Engineer: The target is an ATP-dependent DNA ligase from Nocardia, possibly just one domain: MLAKAGRPPQPPGGWCAEMKWDGVRAIAHCTPTGISLWSRNLREITGSYPEIVTALTEITDRRTMLLDGELVAPDDHGAPSFSRLQRRMHVRRPSALLIDQVRVDYIVFDLLGVDDQSLLDDPYRTRRAELADLTLDDGEHVRVPPMWSLAETDAEELLRIAADSGLEGIVCKHGDSIYEPGRRSSAWTKVVLRLTTEAVIVGAVPGNGANATTFGGLVLAGHTPDGRLRCIGGVGTGFTAASRRSIRTALDKVRRETSPLDNPPPPPIAHAAWWVEPVFVADIEYREISGDGLLRHPSFRGIRTDKTPQEITLPNTDG

The starting design is a 63-residue minibinder: SRKVILAQVSLQFMVNRHGRLFKKIKKSGKKIKEKYFKKFFKYFKKNFGVTEKEFREIFNKYV

How does it sit?

Analyst: All structures and outcomes here are computed, not measured, and could be mistaken. Binder helix 1 lies across target W21, W148 and I161, with hydrogen bonds to G78, R143 and W148. Helix 2 offers positive side chains to target E58, D100 and E140, while helix 4 touches target P146.

Engineer: Is changing the binder by Q12->K + R20->K an upgrade?

Analyst: No, a large predicted downgrade. Binder Q12 hydrogen-bonds to target R143, and R20 forms salt bridges with target D100 and E140. The variant has no reliable placement. Lysine at 12 may repel R143, but either change could be responsible.

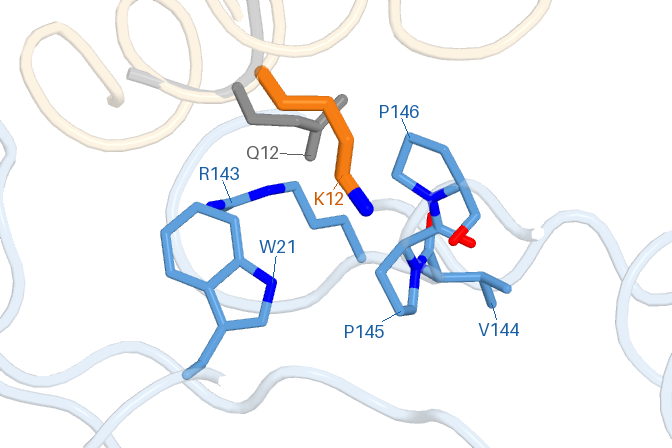
Q12->K overlaid on the incumbent's pose, with the old side chain gray, the new one orange, and target residues including W21, R143 and P146 blue. Each close-up shows one of several predicted models, with close polar atoms joined by dashes; some don't hold up in repeat predictions, and the text doesn't count them.

Engineer: Does Q8->R improve binding to the target?

Analyst: No, predicted binding is far worse. Binder Q8, in helix 1, rests against target W148 and hydrogen-bonds to it. With arginine, docking becomes uncertain, perhaps because the longer, charged side chain cannot reproduce that fit.

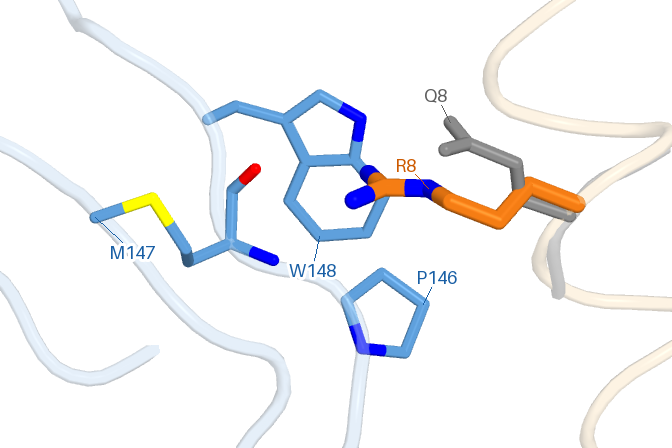
Q8->R overlaid on the incumbent's pose, beside target P146, M147 and W148.

Engineer: With F22->R + K23->H, does the binder become less sticky?

Analyst: Yes, far less sticky in the prediction. In helix 2, F22 grazes target G139, while K23 bonds to its backbone and pairs with target E58. No clear binding mode remains. Mostly neutral histidine could forfeit the salt bridge, but this round cannot separate the changes.

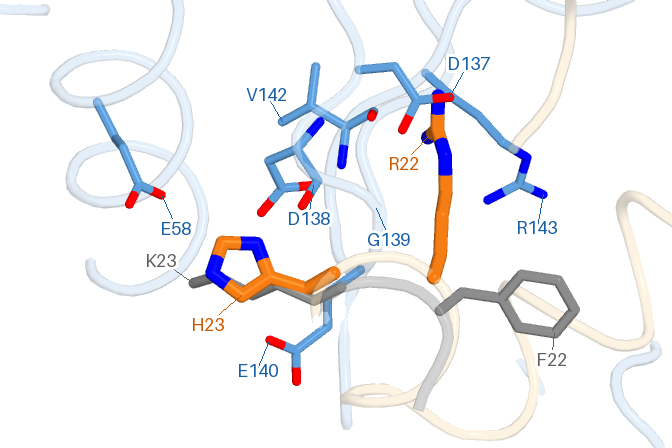
F22->R + K23->H overlaid on the incumbent's pose, near target E58, G139 and E140.

Engineer: Is the R2->K + Y62->L variant a stronger binder?

Analyst: No, it is predicted to be much weaker. Binder R2 forms a salt bridge with target E157, and Y62 leans on target P146. The variant cannot be placed with confidence. Both replacements are shorter, so lost reach at either site might matter.

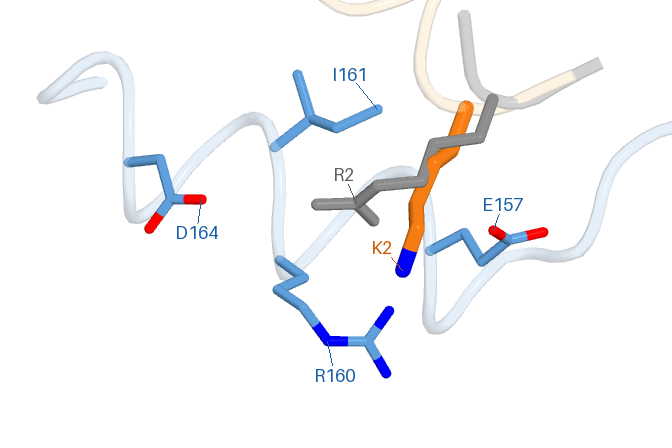
R2->K beside target E157, R160 and I161.

Engineer: Does F13->L + K23->Y sacrifice binding strength?

Analyst: No, predicted strength improves, and this becomes the incumbent. Binder L13 keeps phenylalanine's contacts with target W21, G78 and S165, but not A79 or L167. Y23 retains the backbone bond to target G139 and gives up the E58 salt bridge. These losses don't explain the gain, and neither change can take sole credit.

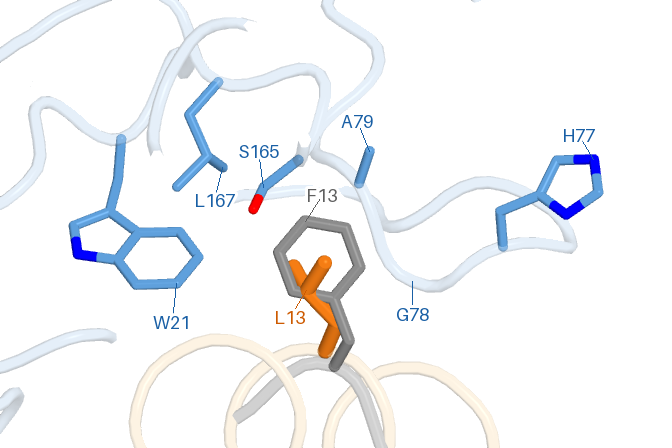
F13->L among target W21, G78, S165 and L167.

Engineer: Is G19->Y an upgrade?

Analyst: No, a steep computed downgrade. Binder G19, in helix 2, only skims target R103, G139 and E140, and the tyrosine variant finds no convincing fit. A bulky ring may prevent the close approach that glycine allows.

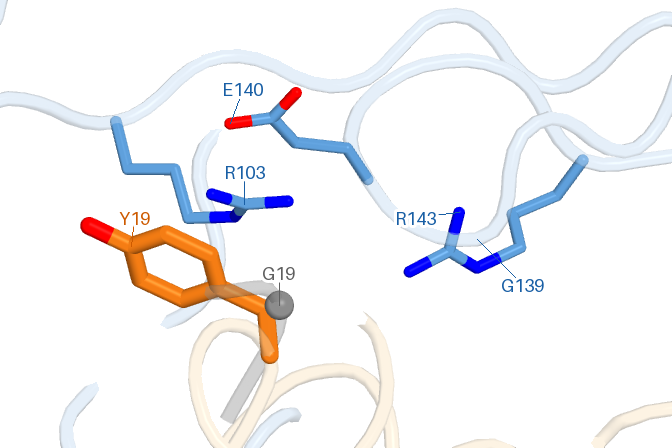
G19->Y near target R103, G139 and E140.

Engineer: Does R2->T improve binding?

Analyst: No, it makes modelled binding far worse, leaving the placement unresolved. Short, neutral threonine cannot replace binder R2's salt bridge to target E157. That pairing may matter in this particular sequence background.

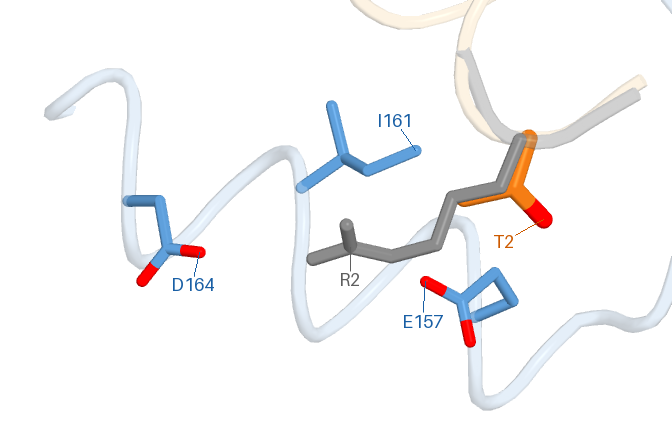
R2->T overlaid on the incumbent's pose, near target E157, I161 and D164.

Engineer: With L13->H, does the binder become less sticky?

Analyst: Yes, it is expected to be much less sticky. Binder L13 nestles against target W21, G78 and S165, whereas histidine yields no dependable arrangement. A polar ring probably suits the greasy surface of W21 poorly.

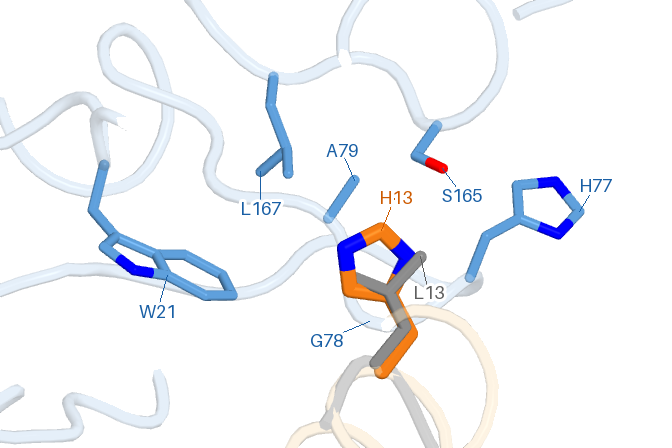
L13->H among target W21, G78 and S165.

Engineer: Is the L6->K variant a stronger binder?

Analyst: Yes, stronger by prediction, so K6 joins the incumbent. Like leucine, this helix 1 lysine touches target I161, presumably through its hydrocarbon stem. Its charge may complement nearby target E157, though no salt bridge appears between them.

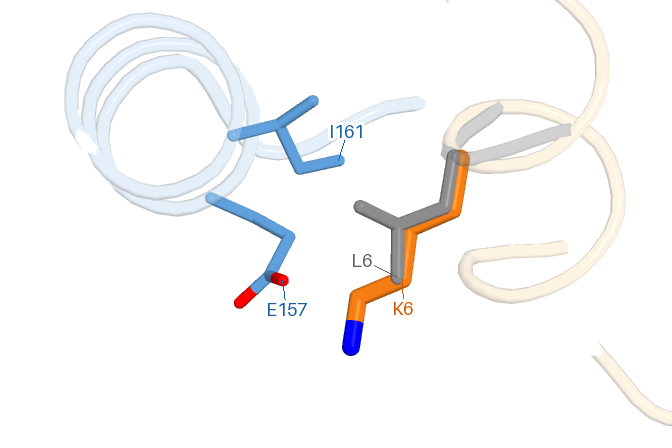
L6->K beside target E157 and I161.

Engineer: Does G19->R + K26->Y sacrifice binding strength?

Analyst: Yes, a great deal of predicted strength. Unlike glycine, binder R19 reaches target D105 for a salt bridge, but it also presses against positive R103. Y26 stays on the target's D137 to G139 loop, while binder Q8 loses target W148. Repulsion or a shifted helix 1 may outweigh the new bonds.

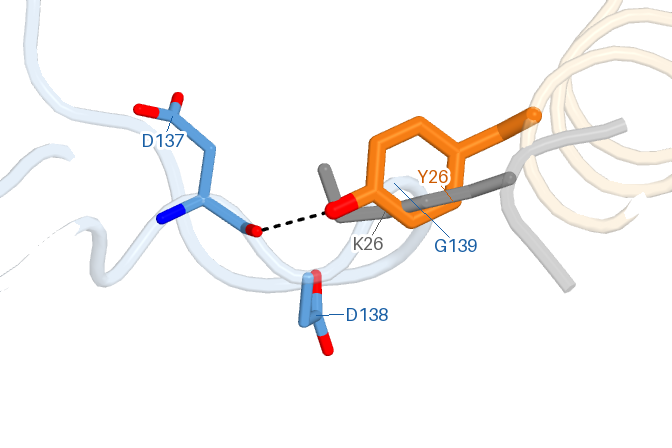
K26->Y beside target D137, D138 and G139.

Engineer: Is Q8->A + F22->H an upgrade?

Analyst: No, a major downgrade in the prediction. Binder H22 hydrogen-bonds to target G139 and R143, where phenylalanine only brushes G139. However, A8 loses target W148, and Q12 loses target W21 and R143. The helix 1 losses plausibly dominate, though neither change is isolated.

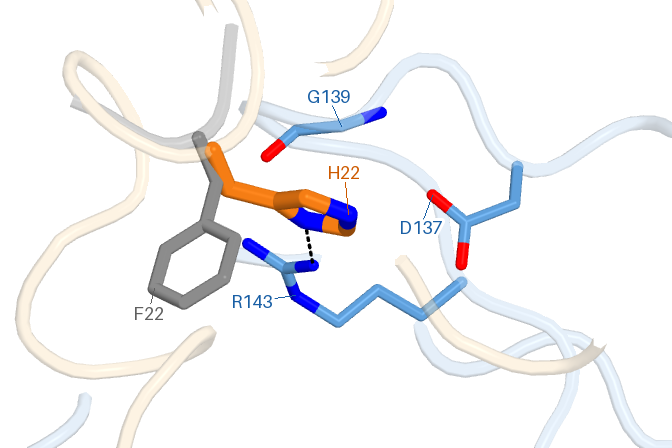
F22->H near target D137, G139 and R143.

Engineer: Does L13->I + N16->D improve binding?

Analyst: No, computed binding is much worse, with no trustworthy docking. Binder N16 hydrogen-bonds to target R143 and the G78 backbone, and aspartate lacks its amide donor. Isoleucine also branches differently from L13 beside target W21. Either could disturb the fit.

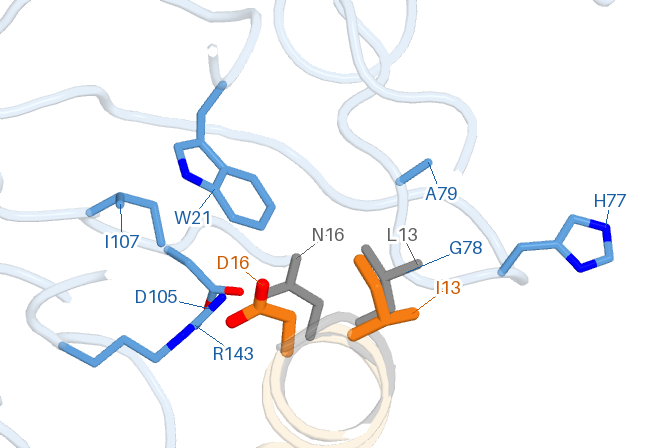
L13->I + N16->D overlaid on the incumbent's pose, near target W21, G78 and R143.

Engineer: With R2->T + L11->F, does the binder become less sticky?

Analyst: No, it is predicted to be stickier, and both changes carry forward. Binder T2 touches target E157 without the salt bridge, and neither residue at 11 makes lasting target contact. Elsewhere, binder K61 gains bonds to target D137 and V144, while Q12 loses target R143. Since R2->T alone fares badly in the earlier background, F11 or the K6 now present may compensate.

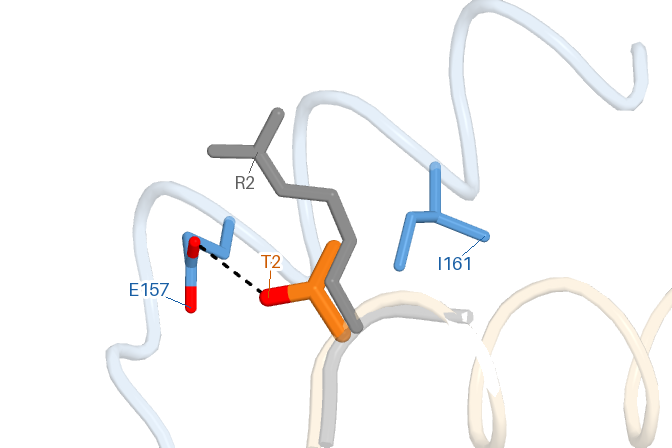
R2->T beside target E157 and I161.

Engineer: Is the T2->H + K26->R variant a stronger binder?

Analyst: No, it is modelled as weaker. Binder H2 adds a hydrogen bond to target E157, while R26 keeps touching target D138 but drops lysine's bond to the D137 backbone. That trade may be unfavorable, though the contacts don't settle the cause.

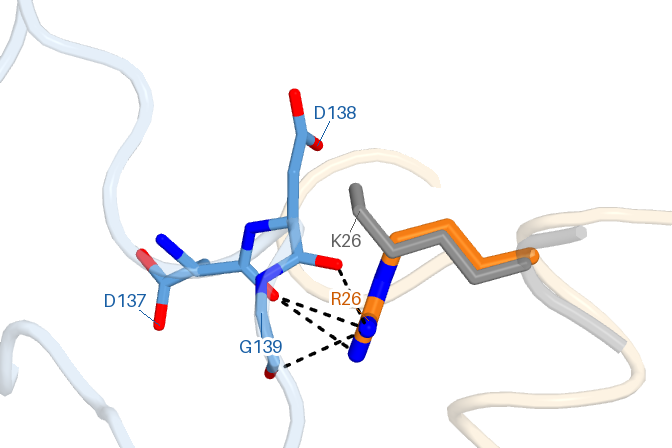
K26->R beside target D137, D138 and G139.

Engineer: Does V15->D + R20->Q sacrifice binding strength?

Analyst: Yes, predicted strength falls sharply, and the binder's position becomes unclear. Binder V15 rests on target R143, and R20 pairs with target D100. Glutamine cannot keep that salt bridge, and aspartate removes a nonpolar surface and tends to destabilize helices, so both are suspects.

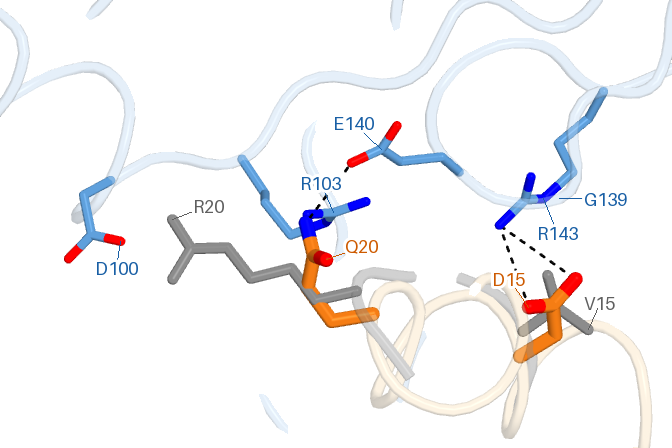
V15->D + R20->Q near target D100, R103 and R143.

Engineer: Is L13->Y + V15->E an upgrade?

Analyst: No, a severe predicted downgrade, without a credible bound arrangement. Binder L13 and V15 present nonpolar surfaces to target W21 and R143, respectively. Burying a hydroxyl or a carboxylate there may cost more than any attraction to R143 repays.

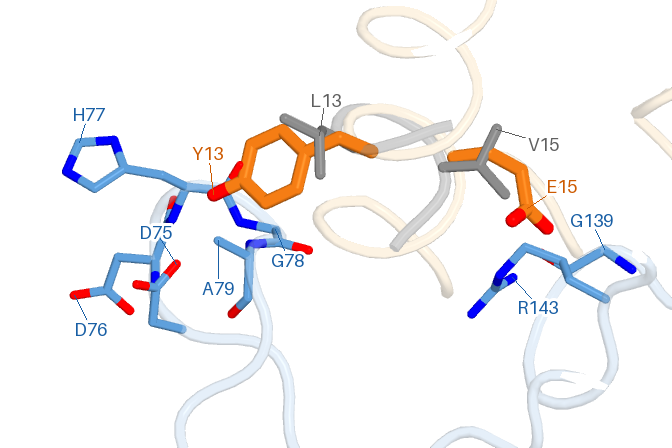
L13->Y + V15->E overlaid on the incumbent's pose, near target H77, G78 and R143.

Engineer: Does L13->F + F22->L improve binding?

Analyst: No, it's roughly neutral in the prediction, so the incumbent stays. Binder F13 regains target A79 and L167, while L22 has less contact with target G139 than phenylalanine does. The effects may cancel, or both may be small.

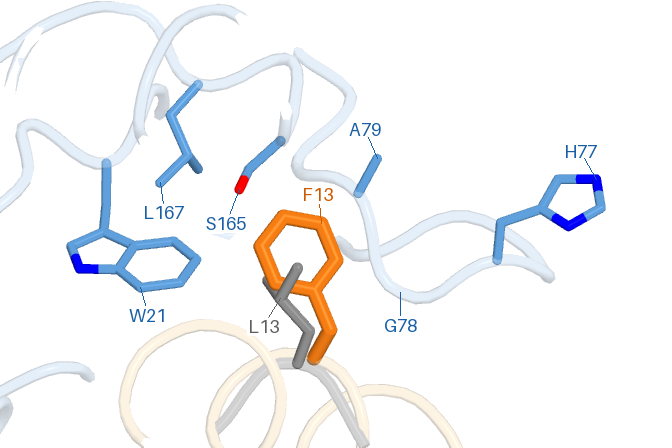
L13->F among target W21, A79 and L167.

Engineer: Which design comes out best overall?

Analyst: The one carrying R2->T + L6->K + L11->F + F13->L + K23->Y. It has a confidently modelled interface and is predicted to bind far better than the start: STKVIKAQVSFQLMVNRHGRLFYKIKKSGKKIKEKYFKKFFKYFKKNFGVTEKEFREIFNKYV

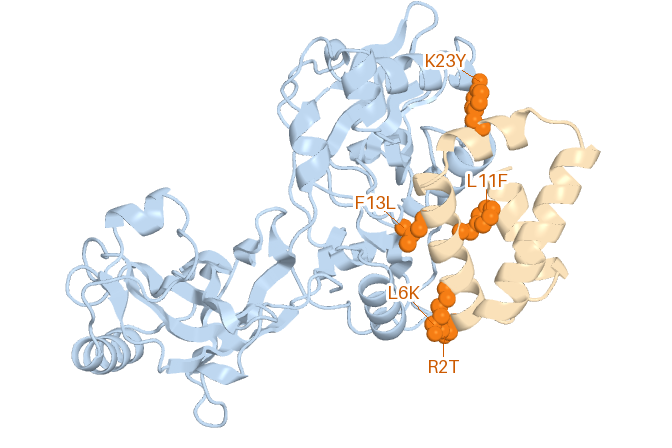
The whole final complex, with the target pale blue, the binder pale orange, and side chains that differ from the start as orange spheres.

Engineer: What does this target want from a binder?

Analyst: The predictions favor a helix 1 that combines nonpolar packing with neutral amides. Binder I5 and V9 cover target W148 and I161, leucine or phenylalanine at 13 meets W21, and V15 lies on R143. Among the amides, Q8 bonds to target W148, Q12 touches W21, and N16 links G78 and R143. Lysine is preferred to leucine at 6, while threonine at 2 depends on its background.

Beyond that helix, the favored design keeps glycine at 19 and tyrosine at 23, and sets positive side chains by target acids: R20 by D100, K26 by D138, K27 by E58 and K61 by D137.

The predictions disfavor arginine at 8, histidine at 13 and bulk at 19. Acids at 15 or 16 also look risky, although that evidence comes only from paired changes. Avoid trading helix 1's contact with target W148 for extra polar bonds elsewhere.